Student: The target is a RelE/ParE family toxin of a type II toxin-antitoxin system from Erwiniaceae.

Target sequence: MTYKLTQPALRHLTAISEYTQKEWGPAQEENSMGQLQTIMELLGKNPKTGTPRDDVRPGLRAYPIGRHNIYFRTAPHGVNIIAVLHQSQDPQKHL

Starting minibinder: QSTRFENFYRRLKEIFSEEKLDRLWNEVFRIPAKRRRGYSREELREKYLKRMSSTLLYFLFRAAADDLGDEELAEELEEEFKARR

Predicted structure:
Amino acid sequence: MTYKLTQPALRHLTAISEYTQKEWGPAQEENSMGQLQTIMELLGKNPKTGTPRDDVRPGLRAYPIGRHNIYFRTAPHGVNIIAVLHQSQDPQKHL
Amino acid sequence: QSTRFENFYRRLKEIFSEEKLDRLWNEVFRIPAKRRRGYSREELREKYLKRMSSTLLYFLFRAAADDLGDEELAEELEEEFKARR
């Protein structure tokens, strides 16, 4: 009933946090990261939401949030978060 | 630095044993880190705490608990993260 973060997803989240904090300050970073946390919980509870992206990788799904997309797969515990990429990034090149 | 970041970690220090915290930090430090060259574990810990929001720290510790296969620890972290404030 929950989500698990892969190592690539952690690296992406760390980079987003550092960028947002640098560009917009700690308050905005906390808000943005909190929104990501909320959406990942939602995905864990509703694993079949979002859009299928089997064109990128079998079983992959995507969910948009702000200027990013969350890429995930269903799993027995809910979802595995595979990547969190900026909407300008091609998932076929970055996954 | 933000007092909100320290509030989550400070809470964990109040309720988790040093051994439980060390297990989490050991997993965090196993993440390949270009920035870890020449730092002691204590210096890395302080460096991470200075730079992180509470939410990013939660993500790292949750992933650490998951890598350890410790679902109870992951749930404890989630409960404490949601109870912060």

All structures and binding changes here are computed predictions, unconfirmed by measurement.

What does p.Ile31Leu + p.Phe59Tyr + p.Arg84Asn do to the binder?

Tutor: It is predicted to be very harmful. In helix 4, Tyr59 keeps phenylalanine's neighbours, target Leu5, Leu13, Met33, Gln37 and Met40, and adds backbone hydrogen bonds, but its hydroxyl may suit this greasy patch poorly. Asn84 also loses the salt bridge to target Glu30, while Leu31 only grazes the target.

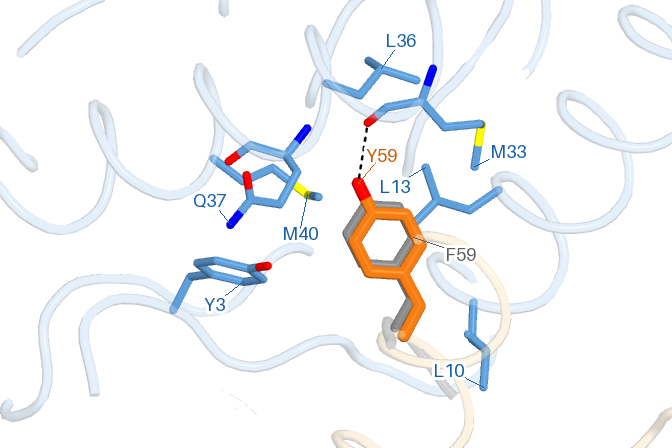
Binder p.Phe59Tyr near target Leu13, Met33, Gln37 and Met40, with the old side chain gray, the new orange and the target blue. Each close-up shows one of several predicted models, with close polar atoms joined by dashes; some don't hold up in repeat predictions, and the text doesn't count them.

Student: And p.Asn7Ala + p.Arg62Asn + p.Asp66Ser?

Tutor: This underperforms in silico. Binder Arg62 hydrogen-bonds to target Thr2 and rests against Tyr3, while Asp66 meets target Lys4. Their shorter replacements hardly reach the target, and position 7 makes no contact either way.

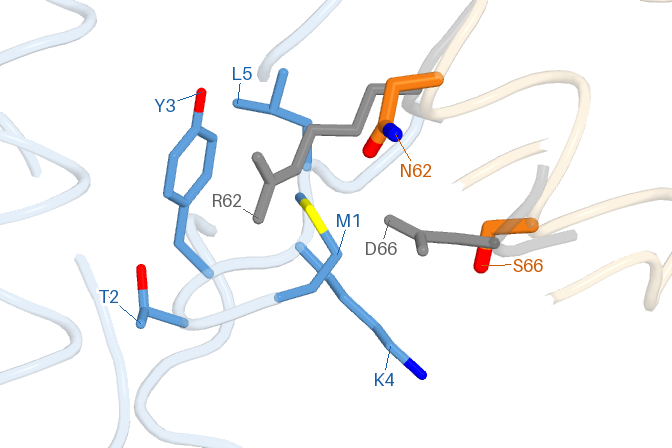
Binder p.Arg62Asn + p.Asp66Ser near target Thr2, Tyr3 and Lys4.

Student: What about p.Arg35Glu + p.Leu77Ile + p.Glu78Gly?

Tutor: It is predicted to be harmless, with no gain. Gly78 removes a negative charge near target Glu41, but binder Lys82 loses its salt bridge there, perhaps cancelling the benefit. The other edited positions lie off the interface.

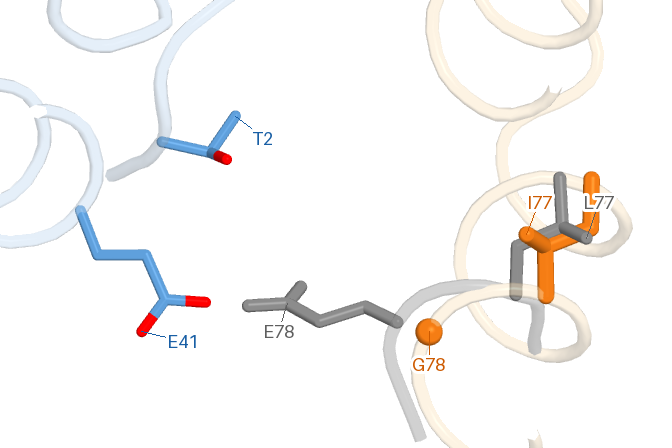
Binder p.Glu78Gly + p.Leu77Ile with target Thr2 and Glu41.

Student: How does p.Asp66Tyr fare?

Tutor: It is predicted to stabilize the complex and becomes the working design. Both residues contact target Lys4 from helix 4, but the ring probably covers more of lysine's hydrocarbon stem.

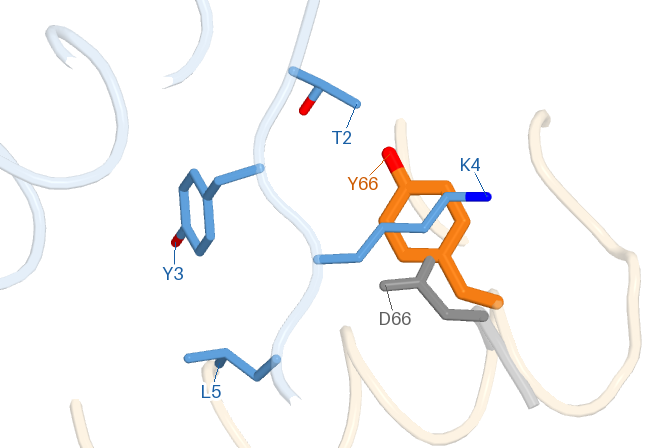
Binder p.Asp66Tyr beside target Tyr3, Lys4 and Leu5.

Student: And p.Lys50Ser + p.Arg62Asn + p.Glu71Asp?

Tutor: The prediction is severe damage. Asn62 loses arginine's hydrogen bonds to target Thr2 and the Tyr3 backbone, a plausible cause. Asp71 gives up a faint contact with target Lys4, and position 50 has none to lose.

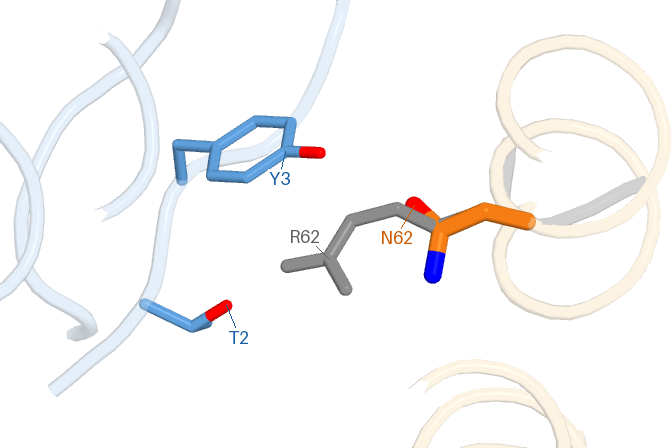
Binder p.Arg62Asn near target Thr2 and Tyr3.

Student: What happens with p.Asp67Leu + p.Phe81Ser + p.Arg84Ala?

Tutor: These edits are predicted to destabilize the complex. In helix 5, Ser81 trades ring packing against target Gln37 for a hydrogen bond, and Ala84 cannot pair with target Glu30. Leu67 loses a light touch on target Gln7.

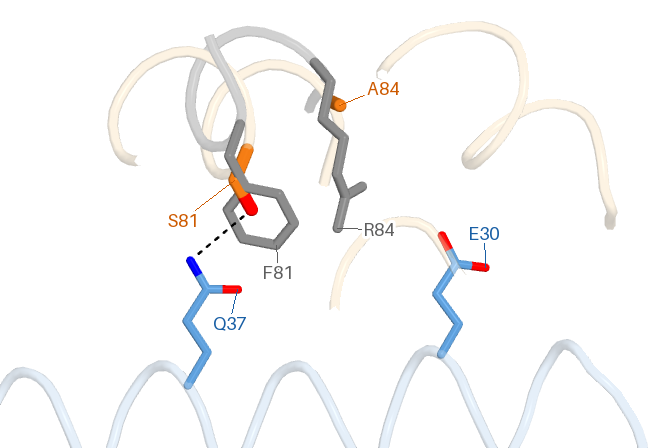
Binder p.Phe81Ser + p.Arg84Ala near target Glu30 and Gln37.

Student: And p.Ser53Asn + p.Arg62Ile + p.Asp67Ser?

Tutor: It underperforms badly in silico. Loop residue Asn53 preserves the hydrogen bond to target Glu29, but Ile62 cannot replace arginine's polar contacts, and Ser67 leaves target Gln7. The binder repositions, and its Arg84 separates from target Glu30.

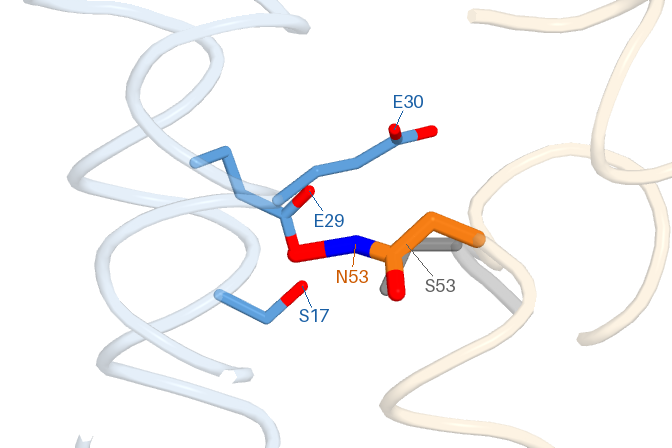
Binder p.Ser53Asn near target Ser17, Glu29 and Glu30.

Student: What about p.Leu60Ala?

Tutor: It is predicted to be tolerated, though not adopted. Leucine only brushes target Leu10, and alanine settles against it. Some neighbouring contacts fade, but bulk seems unnecessary at this helix 4 position.

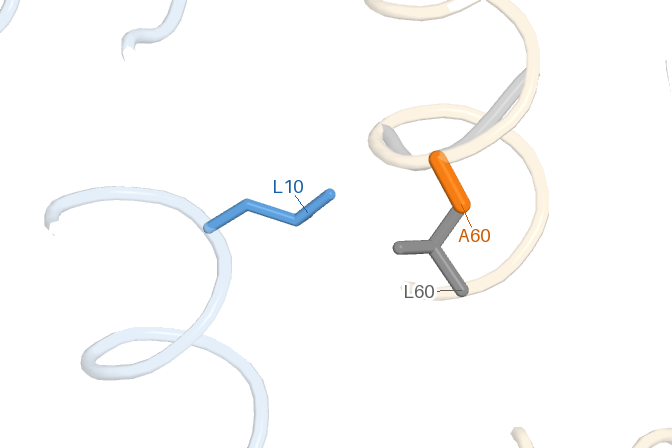
Binder p.Leu60Ala beside target Leu10.

Student: And p.Pro32Leu + p.Met52Arg + p.Arg62Asn?

Tutor: This is predicted to be advantageous and becomes the working design, keeping Tyr66. The binder resettles with Leu32 of helix 2 against target Leu10, Arg11 and Thr14, where proline made no contact; binder Ile31 and Arg35 join in. Asn62 now hydrogen-bonds to the backbone of target Tyr3 and Leu5, as an amide can along a strand edge. Arg52 stays clear, and polar links to target Glu18 and Glu29 break. Asn62 also appears in losing designs, so its value may depend on this arrangement.

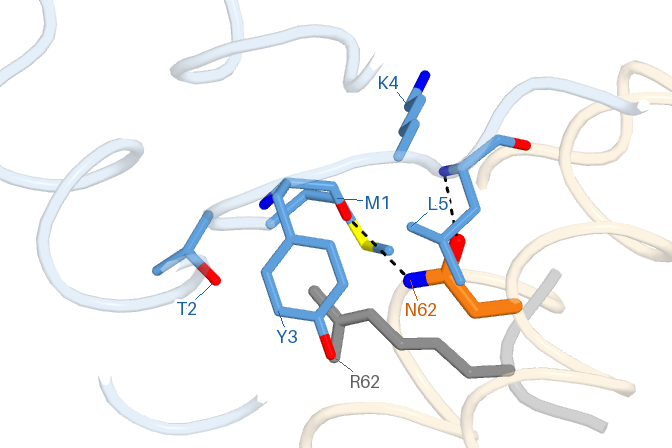
Binder p.Arg62Asn beside target Tyr3, Lys4 and Leu5.

Student: How about p.Thr3Trp + p.Thr55Val + p.Arg85Gln?

Tutor: It is predicted to be harmful. Neutral Gln85 drops the terminal salt bridge to target Glu41. Val55 keeps target Met33 but exchanges Gln37 for Gly34, and Trp3 makes no contact. Binder Leu32 also slips off target Arg11 and Thr14.

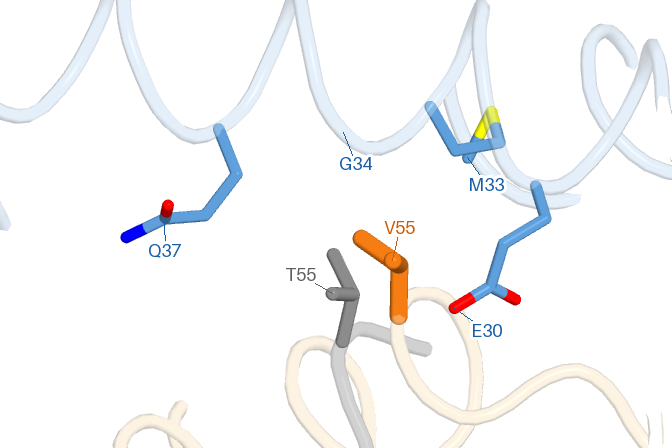
Binder p.Thr55Val near target Met33, Gly34 and Gln37.

Student: And p.Lys34Leu + p.Tyr48Ile + p.Glu75Pro?

Tutor: It is predicted to be highly damaging, and no reliable binding arrangement emerges. Previously, Lys34 sat near the like-charged target Arg11, Tyr48 skimmed target Thr14 and Glu18, and Glu75 hydrogen-bonded to the target Met1 backbone. Proline may disrupt helix 5, but that is conjecture.

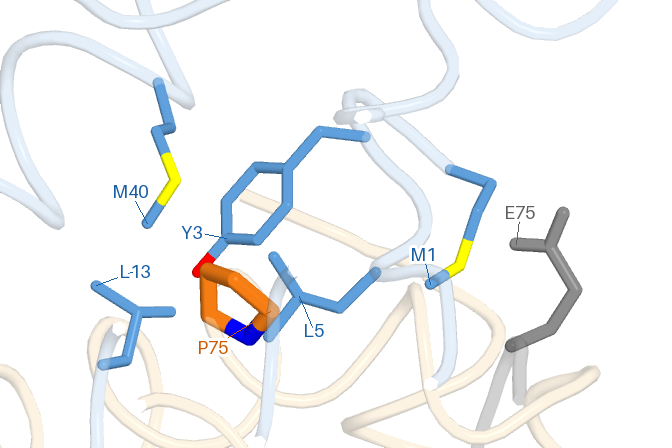
Binder p.Glu75Pro, overlaid on the working design's pose, with target Met1, Tyr3 and Leu5.

Student: What does p.Lys34Ala + p.Arg35Glu + p.Glu78Arg do?

Tutor: It performs about equally in silico, so the working design stays. Arg78 trades glutamate's hydrogen bonds to target Met1 and Thr2 for a salt bridge with Glu41, though near the positive Lys45. Ala34 removes a like charge beside target Arg11, and Glu35 loses contact there. The binder moves, and gains and losses may balance.

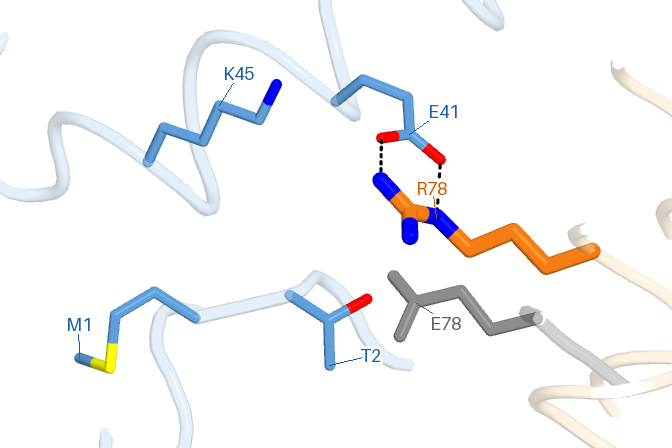
Binder p.Glu78Arg with target Met1, Thr2, Glu41 and Lys45.

Student: And p.Arg35Glu + p.Leu57Ala + p.Glu78Arg?

Tutor: This underperforms in silico. Arg78 again pairs with target Glu41, Glu35 retains contact with target Arg11, and helix 2 loses contacts as the binder moves. Position 57 never meets the target. Trimming it might weaken the fold, or keeping Lys34 might matter; the contacts cannot settle this.

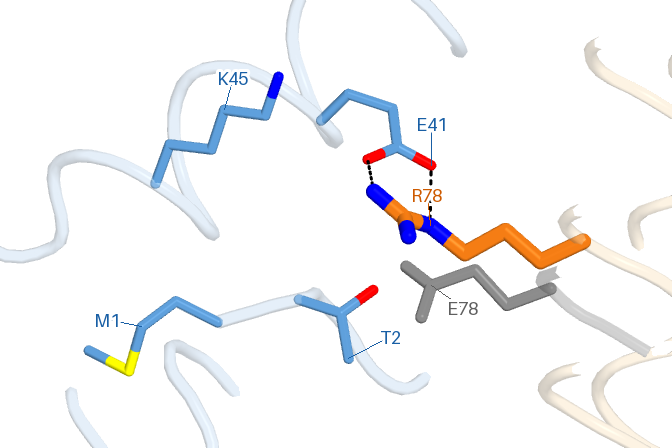
Binder p.Glu78Arg among target Met1, Thr2, Glu41 and Lys45.

Student: What about p.Tyr58Asn + p.Asp67Thr + p.Glu78Val?

Tutor: It is predicted to destabilize the complex greatly. Val78 loses the hydrogen bonds to target Met1 and Thr2 without gaining a salt bridge. Thr67 loses aspartate's hydrogen bond to target Gln7, and Asn58 drops light contacts with target Met1, Tyr3 and Gln37.

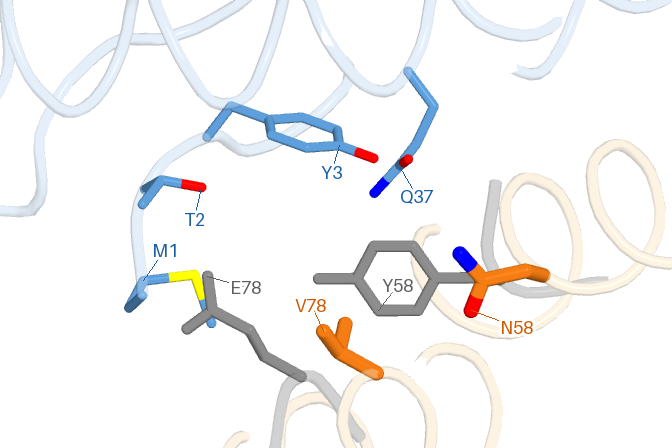
Binder p.Glu78Val + p.Tyr58Asn near target Met1, Thr2, Tyr3 and Gln37.

Student: And p.Glu75Arg + p.Glu78Asp + p.Arg85Tyr?

Tutor: Great harm is predicted. Both helix 5 glutamates held the target's N-terminus, and neither replacement does. The shorter Asp78 instead sits near the like-charged target Glu41, whose salt bridge to binder position 85 is gone too.

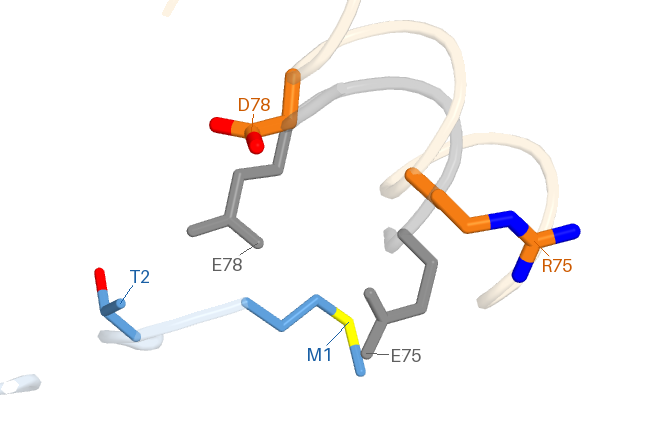
Binder p.Glu78Asp + p.Glu75Arg near target Met1 and Thr2.

Student: How does p.Asn62Arg + p.Ala63Ser + p.Tyr66Asp fare?

Tutor: It is predicted to be tolerated, without improvement. Arg62 loses the backbone hydrogen bonds, and Ser63 keeps target Leu10 but not Leu5. Asp66 keeps target Lys4 but loses tyrosine's contacts with Leu5, Thr6 and Asn80. The contacts don't explain why this costs so little, but Asn62 and Tyr66 appear replaceable in this setting.

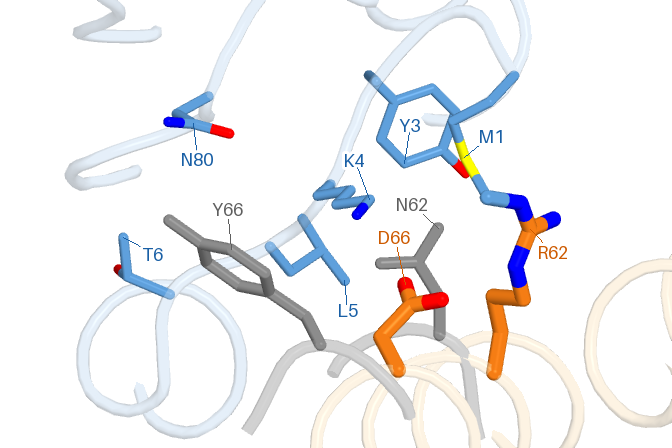
Binder p.Tyr66Asp + p.Asn62Arg near target Tyr3, Lys4, Leu5, Thr6 and Asn80.

Student: Which design is best overall?

Tutor: The one carrying p.Pro32Leu + p.Met52Arg + p.Arg62Asn + p.Asp66Tyr, which far outperforms the start in silico and has a confidently modelled interface.

Its sequence: QSTRFENFYRRLKEIFSEEKLDRLWNEVFRILAKRRRGYSREELREKYLKRRSSTLLYFLFNAAAYDLGDEELAEELEEEFKARR

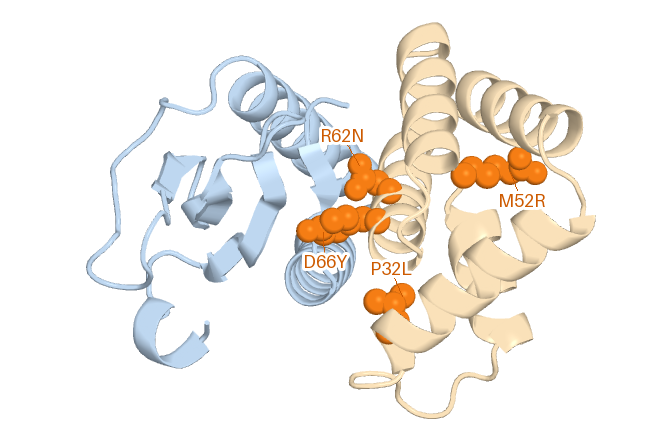
The whole final complex, with the target pale blue, the binder pale orange and side chains differing from the start as orange spheres.

Student: What does this target want from a binder?

Tutor: The predictions favor phenylalanine at binder position 59, against target Leu5, Leu13, Met33 and Met40, and hydrophobic Ile31 and Leu32 over target Leu10. Along the target's first strand, they favor a hydrogen-bonding side chain at 62 and tyrosine at 66, whose benefit shows on its own only in the starting design.

Around the rim, they favor binder Asp67 at target Gln7, Glu75 and Glu78 at the N-terminus, Phe81 against Gln37, and positive Lys82 and Arg85 at Glu41. Position 60 can be small.

They disfavor tyrosine at 59, isoleucine at 62, proline at 75, and removing helix 5's polar contacts without compensation. These cautions come from combined edits, so individual blame remains uncertain.